# Side-chain preferences of a minibinder against a CENP-V/GFA domain-containing protein

Target sequence: MSDTPEQITGHCLCGAVTVTATPAKPHLEACHCEMCRRWCGSAYLAVQSDTAPQFTGEEHITRFKSSNWAERGFCSKCGSNLFYCFTPTGSYSFLAGLFDDLGDRVLAEEIFVDEQPDYYAFVQETTRKTGPELIAEAKEAGFTFD

Starting binder sequence: GHHHHFVISDENVAKVFALMDRVRADPKNLEAVIKELLQIMKATPKDSDDYDFMVVIHIHLIKKWIAYLKEHGGDKYEEAKKKYPKALEQ

Predicted complex (target, then binder):
């Protein structure tokens, strides 16, 4: 059990980049979308963070602007993939493998499962959502009766 | 997780960034920004990527607004809880 602010610290393979972040969720999330699989070589196993992270070695972070609203960051010295950032909100998904100590966090949520290929599956029992289901939930959450 | 690939217009991206800048400048602007975004959404085809992108922004802003109201003790907190019950479950 952690008695401190819920910050976690991680680093790229070579150590030139470090990150300190506050997780937004008590669990890990996996994204199965085609872009994430192409970028990671696998499902994107993530720690979500909705507040500004603190980096050291930021001059070694290359940010690939994958769209007008998204960046994917990696270490220019060792090639370690670091994060996806949804730039309008400043929301980060960090690759879970960057962090040495995630405590008791386990995979509990999988998204874009409609894009998951047949050659792998996680054994954990998770909440599984398709891309359309994620959008539908967001629409329902914003809906109000007059 | 917002890893979805959208194909959206530069005009609508610019509008969203301008709204987000106003929130960043002062979170008291959240209510007005939410209302402005909703008006833009009403004028956007519901079957478009532009609309779906704005839906993602909209729920993000509602969650920030509810958190702001909870933290600052405003009279509107109870109203927001009733209006957006699904947003509170996050």
């Amino acid at each position: 059990m952690s008695d401190t602010p819920e910050q976690i610290t991680g680093h790229c393979l070579c150590g030139a980049v470090t990150v300190t972040a506050t997780p937004a969720k008590p669990h890990l999330e996996a994204c199965h979308c085609e872009m994430c699989r192409r970028w990671c070589g696998s499902a994107y196993l993530a720690v979500q963070s909705d507040t500004a992270p603190q980096f050291t070695g930021e001059e070694h972070i290359t940010r690939f602007k994958s769209s007008n609203w998204a960046e994917r960051g990696f270490c220019s010295k060792c090639g370690s993939n670091l994060f996806y950032c949804f730039t309008p909100t400043g929301s980060y998904s960090f690759l879970a493998g960057l962090f040495d100590d995630l405590g008791d966090r386990v995979l509990a949520e999988e998204i874009f499962v409609d894009e998951q290929p047949d050659y792998y599956a996680f054994v954990q029992e998770t909440t599984r959502k398709t891309g359309p289901e994620l959008i539908a939930e967001a629409k329902e959450a914003g809906f109000t009766f007059d | 997780g917002h890893h979805h690939h959208f194909v959206i217009s530069d005009e609508n991206v610019a509008k969203v960034f301008a709204l987000m800048d106003r929130v960043r400048a002062d979170p008291k602007n959240l209510e007005a920004v939410i209302k402005e975004l909703l008006q833009i959404m009403k004028a956007t085809p519901k079957d478009s990527d532009d609309y779906d992108f704005m839906v993602v922004i909209h729920i993000h802003l509602i969650k920030k607004w509810i958190a702001y109201l909870k933290e600052h003790g405003g009279d509107k907190y109870e109203e927001a809880k009733k209006k957006y019950p699904k947003a509170l479950e996050q």

The target is a CENP-V/GFA domain-containing protein from Sphingomonadales, possibly a single domain of it, and the binder is a largely helical chain of 90 residues. The binder's N-terminal loop lies along target Cys31, Cys36, Tyr84, Phe112 and Trp69, while its first helix meets target Asn68 and Thr87 to Thr89. Its third helix spans target Phe86, Pro88 and the helix bearing Ile135, Ala138, Lys139 and Ala141.

All structures and binding effects are computed rather than measured, and may be mistaken. Each variant is made from, and compared with, the best design so far, and all mutations are in the binder.

## 1. Position 8

Mutating isoleucine 8 to methionine is predicted to be deleterious. In the N-terminal loop, Ile8 rests against target Trp69. The variant cannot be placed reliably on the target, so its contacts offer no explanation, and isoleucine stays.

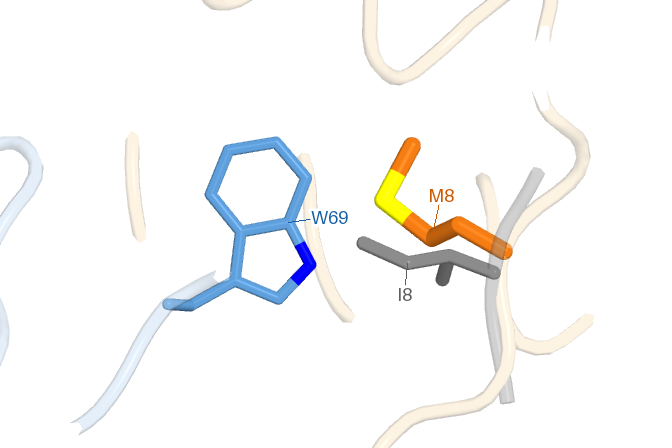
Isoleucine 8 to methionine beside target Trp69, with the old side chain gray, the new one orange and target residues blue. Only one of the repeated predictions is pictured each time, with dashes for its possible hydrogen bonds; the text goes by what most predictions agree on, which may be fewer bonds.

## 2. Positions 3 and 4

Together, histidine 3 to leucine and histidine 4 to methionine are predicted to be neutral and are not kept. Leu3 retains target Cys31, Cys36 and Tyr84 but exchanges Tyr44 for Cys33, while Met4 keeps target Phe112 and adds Ile135. The loop appears to tolerate this nonpolar pair without net benefit.

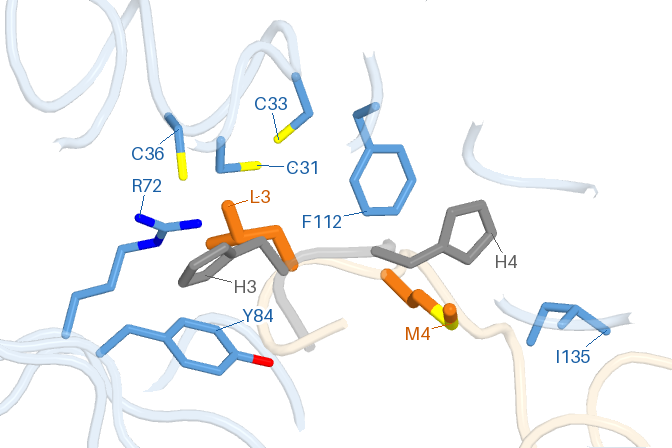
Histidine 3 to leucine and histidine 4 to methionine, with target Cys31, Cys33, Cys36, Tyr84, Phe112 and Ile135.

## 3. Position 2

The histidine 2 to glycine variant is predicted to bind more tightly and becomes the best design so far. His2 makes a backbone hydrogen bond to target Tyr84, whereas Gly2 only grazes target Tyr84, Ile111 and Phe112. Elsewhere, binder Met41 and Tyr51 reach target Phe143. The local contacts do not explain the gain, though glycine's flexibility may relieve strain in the loop.

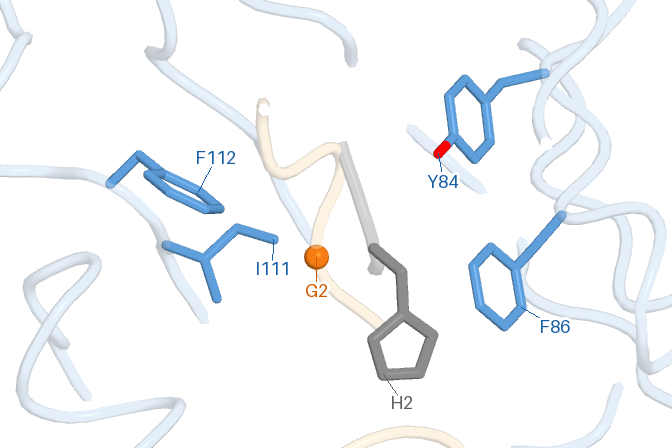
Histidine 2 to glycine, with target Tyr84, Phe86, Ile111 and Phe112.

## 4. Position 52

The calculation disfavors aspartate 52 to methionine. In the third helix, Asp52 touches target Ile135 and forms a salt bridge with target Lys139. Met52 contacts target Ile135 and Ala138 but has no charge to pair with the lysine. Added nonpolar contact seems insufficient to replace the bridge, and aspartate stays.

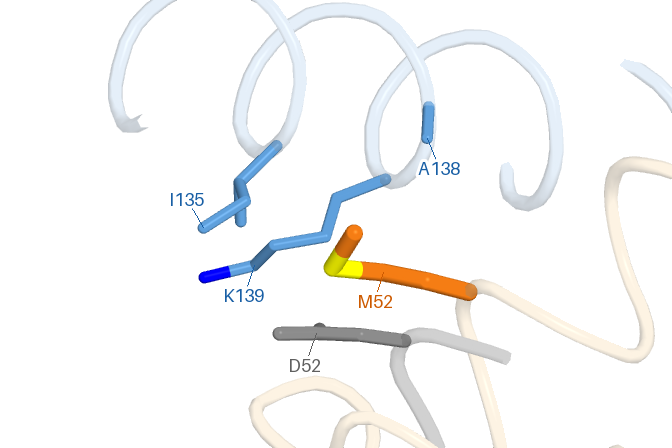
Aspartate 52 to methionine, with target Ile135, Ala138 and Lys139.

## 5. Positions 4 and 59

Combining histidine 4 to tyrosine with isoleucine 59 to valine is predicted to be beneficial, and both are carried forward. The larger ring of Tyr4 leaves target Phe112 for Trp69 and Ile135, and binder His5 takes up the vacated contact. In the third helix, Val59 keeps target Ala138 and Ala141 with a smaller side chain. Neither mutation can be credited alone.

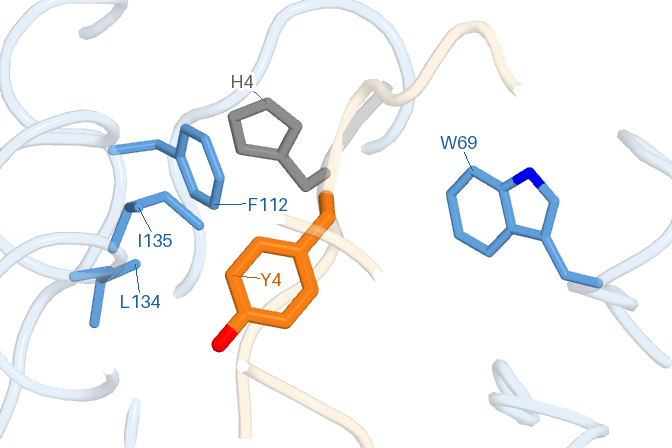
Histidine 4 to tyrosine, with target Trp69, Phe112, Leu134 and Ile135.

## 6. Positions 24 and 57

A variant carrying arginine 24 to valine and isoleucine 57 to leucine scores below the best design so far and is dropped. In the first helix, Val24 cannot reproduce arginine's hydrogen bond to the backbone of target Pro88. In the third, Leu57 keeps target Phe86 but also loses Pro88. A looser hold on this proline, through either mutation, is a plausible cause.

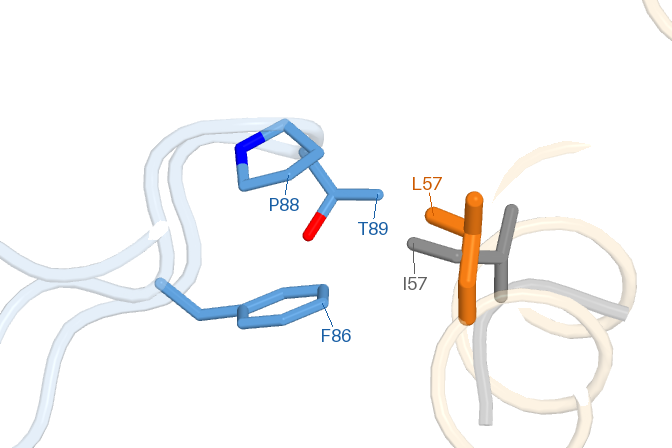
Isoleucine 57 to leucine, with target Phe86, Pro88 and Thr89.

## 7. Position 59

With valine 59 to tyrosine, the design is predicted to bind more weakly, so valine stays. Both side chains meet target Ala138 and Ala141, while binder His5 loses target Phe112. The ring finds no new partner and may be too bulky where the two helices approach.

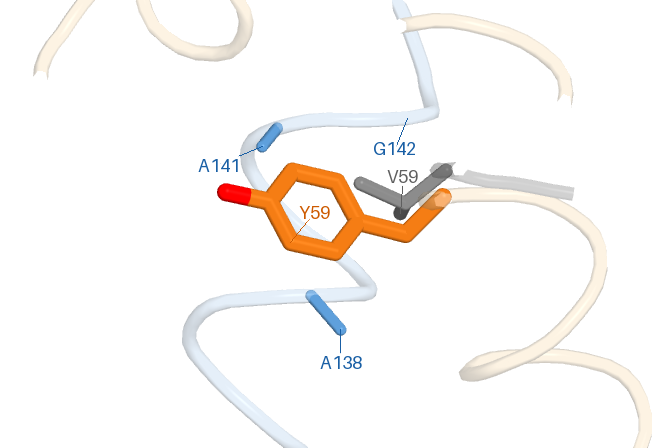
Valine 59 to tyrosine, with target Ala138, Ala141 and Gly142.

## 8. Positions 52 and 84

The pairing of aspartate 52 to phenylalanine and tyrosine 84 to histidine is strongly disfavored by the calculation and is discarded. Phe52 lies against target Ile135 and Ala138 without the salt bridge to Lys139. Binder His84, in a loop, gives up target Gly142 and Thr144 for Phe145. The missing charge probably contributes, as with methionine, but the two mutations' effects cannot be separated.

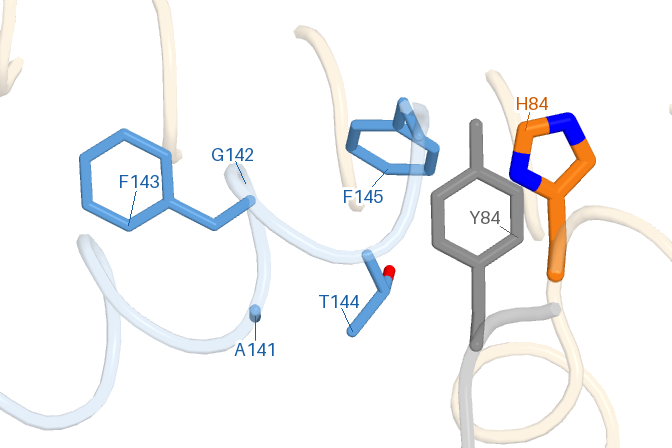
Binder tyrosine 84 to histidine, with target Ala141 through Phe145.

## 9. Position 55

Valine 55 to tryptophan is predicted to be deleterious and is not kept. Val55, in the third helix, sits against target Ala138 and Lys139; tryptophan keeps the lysine and hydrogen bonds to the alanine's backbone. However, binder Met20, Tyr51 and His58 lose target Thr89, Lys139 and Gly142, respectively. The large indole may gain its bond by displacing the surrounding interface.

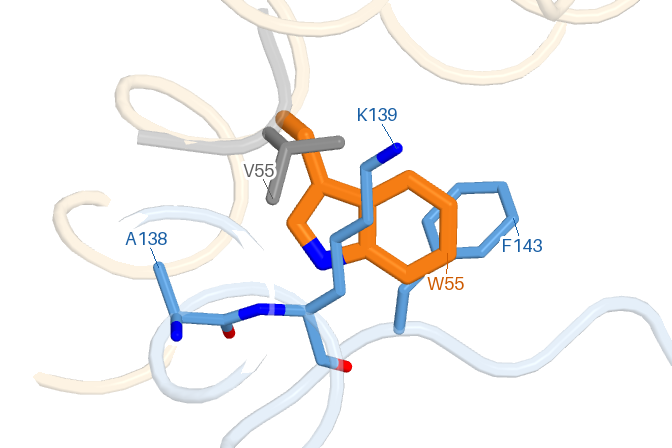
Valine 55 to tryptophan, with target Ala138, Lys139 and Phe143.

## 10. Position 8

The calculation favors isoleucine 8 to valine, which joins the best design so far. Val8 preserves contact with target Trp69 and adds a backbone hydrogen bond to target Asn68. Binder Val16 also reaches target Pro88, although binder Tyr4 leaves Trp69. Given the methionine result, a short, branched side chain may let the loop settle closer to the target.

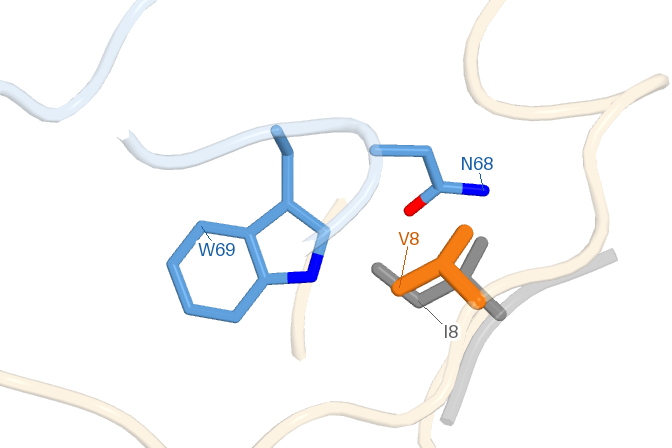
Isoleucine 8 to valine, with target Asn68 and Trp69.

## 11. Position 60

Histidine 60 to tyrosine scores about level with the best design so far, and histidine is retained. From the third helix, either ring leans on target Thr89, which suggests that the two serve this contact similarly.

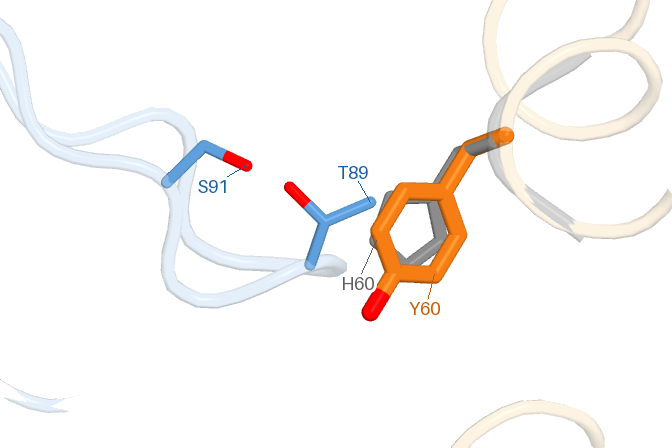
Histidine 60 to tyrosine, with target Thr89 and Ser91.

## 12. Position 52

The aspartate 52 to proline variant is predicted to bind far more weakly and is rejected. Pro52 still touches target Ile135 and Lys139, but forms no salt bridge. Binder Tyr4 and Phe6 lose target Ile135, and Phe6 loses its backbone hydrogen bond to target Trp69. Beyond removing the charge, proline's rigid backbone may disturb the helix and the nearby loop.

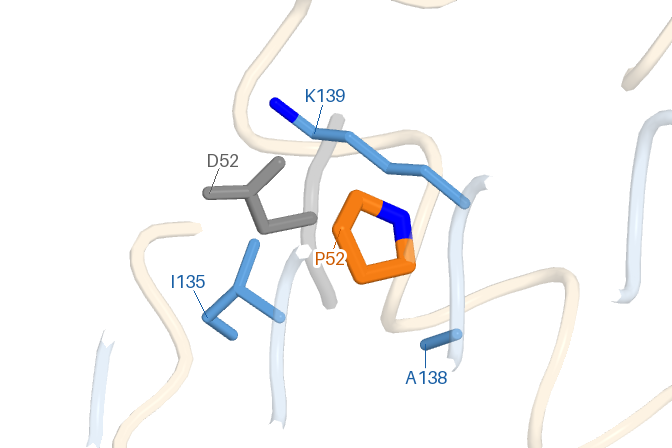
Aspartate 52 to proline, with target Ile135, Ala138 and Lys139.

## 13. Positions 83 and 85

Lysine 83 to arginine and proline 85 to arginine are jointly predicted to be neutral, and neither is adopted. Arg83, in the fourth helix, meets target Thr144 as lysine does, while position 85, in the fifth, has no persistent partner in either form. Binder Lys86 gains a salt bridge with target Glu140 and binder Val59 loses target Ala141, changes that may offset each other.

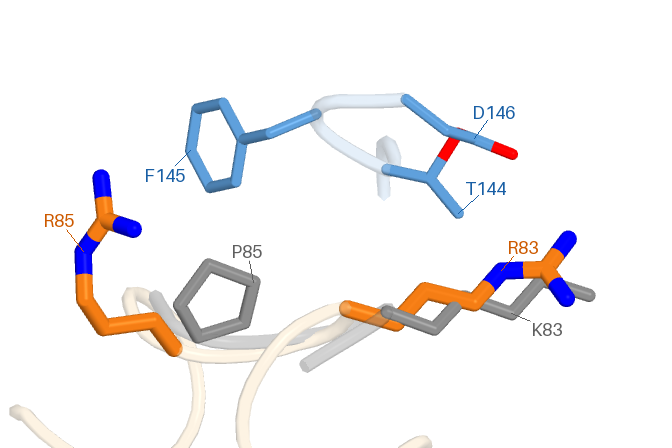
Lysine 83 to arginine and proline 85 to arginine, with target Thr144, Phe145 and Asp146.

## 14. Positions 13 and 59

Combining valine 13 to methionine with valine 59 to isoleucine scores below the best design so far, so both valines stay. In the first helix, Met13 keeps target Asn68 and adds Trp69, while Ile59 keeps target Ala141 but loses Ala138. Binder Val16 also loses target Pro88. This fits a preference for valine at position 59, although methionine could equally be responsible.

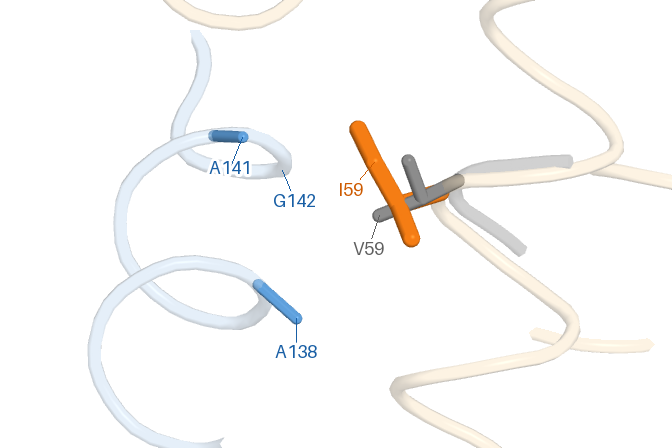
Valine 59 to isoleucine, with target Ala138, Ala141 and Gly142.

## 15. Position 6

Phenylalanine 6 to aspartate is predicted to be strongly deleterious and is set aside. In the loop, Phe6 nestles against target Trp69 and Ile135 and makes a backbone hydrogen bond to the tryptophan. Asp6 merely brushes that tryptophan. The penalty probably reflects both lost aromatic packing and a charge placed beside a nonpolar surface.

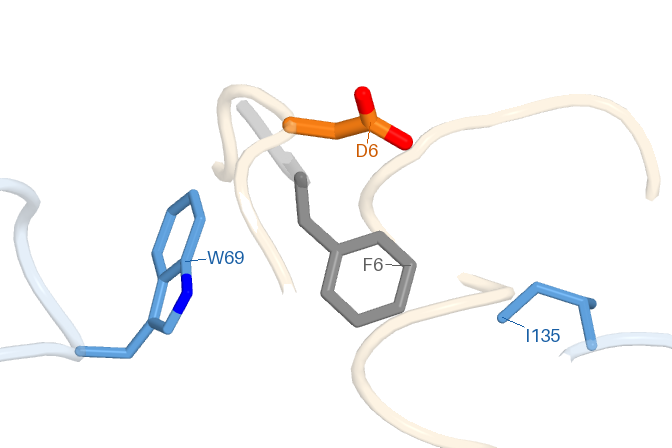
Phenylalanine 6 to aspartate, with target Trp69 and Ile135.

## 16. Positions 4 and 56

With tyrosine 4 to histidine and valine 56 to phenylalanine, predicted binding is essentially unchanged, and the pair is not kept. His4 retains target Ile135 and adds Phe112 and Leu134, while Phe56, in the third helix, trades target Phe86 for Ile135 and Ala138. Binder His3 loses target Ser93, and binder His5 exchanges target Cys33 and Phe112 for Met35, so gains and losses may balance.

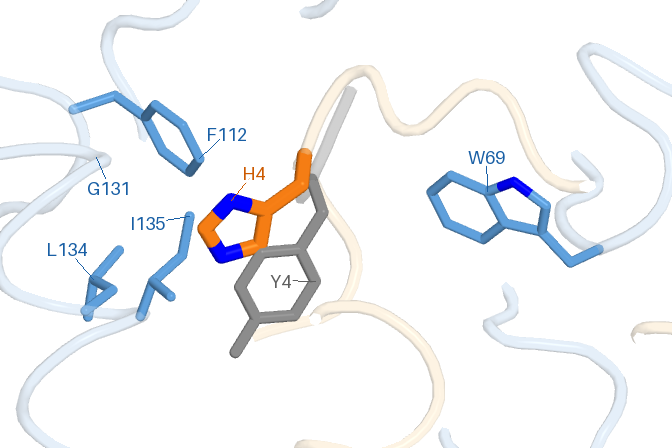
Tyrosine 4 to histidine, with target Trp69, Phe112, Leu134 and Ile135.

## The resulting design and the preferences of the site

The best design overall combines histidine 2 to glycine, histidine 4 to tyrosine, isoleucine 8 to valine and isoleucine 59 to valine. It scores far above the starting design, and its interface is predicted with confidence.

Final binder sequence: GGHYHFVVSDENVAKVFALMDRVRADPKNLEAVIKELLQIMKATPKDSDDYDFMVVIHVHLIKKWIAYLKEHGGDKYEEAKKKYPKALEQ

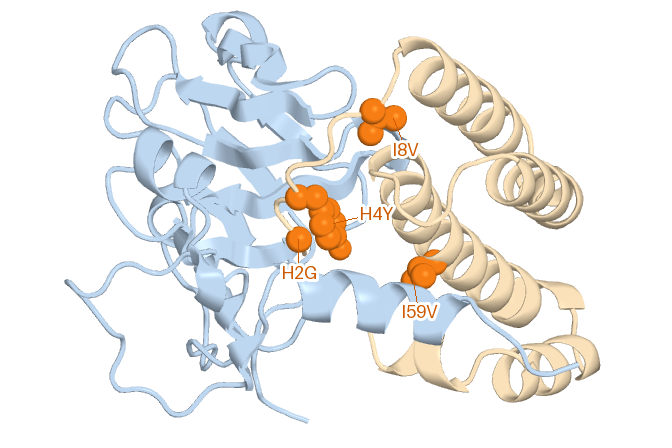
The whole final complex, with the target pale blue, the binder pale orange and side chains that differ from the start as orange spheres.

In the binder's N-terminal loop, the predictions favor glycine at position 2, an aromatic ring at 6 against target Trp69 and Ile135, and a compact valine at 8 beside target Asn68. In the third helix, they favor aspartate at 52, paired with target Lys139, and small nonpolar side chains at 55 and 59 facing target Ala138. Tyrosine at 4 is favored only in combination with valine at 59. Binder Arg24 and Ile57, tested together, appear worth retaining around target Pro88, where the untested Phe17, Met20 and Phe53 of the binder also gather.

The substitutions tried at binder positions 3, 56, 60, 83 and 85, mostly in pairs, make little predicted difference. The predictions argue against removing the charge at 52, especially with proline, placing aspartate at 6 or methionine at 8, and fitting large rings at 55 or 59. Overall, they favor a binder that preserves its aromatic contact and salt bridge while presenting compact side chains to the alanines of the target's helix.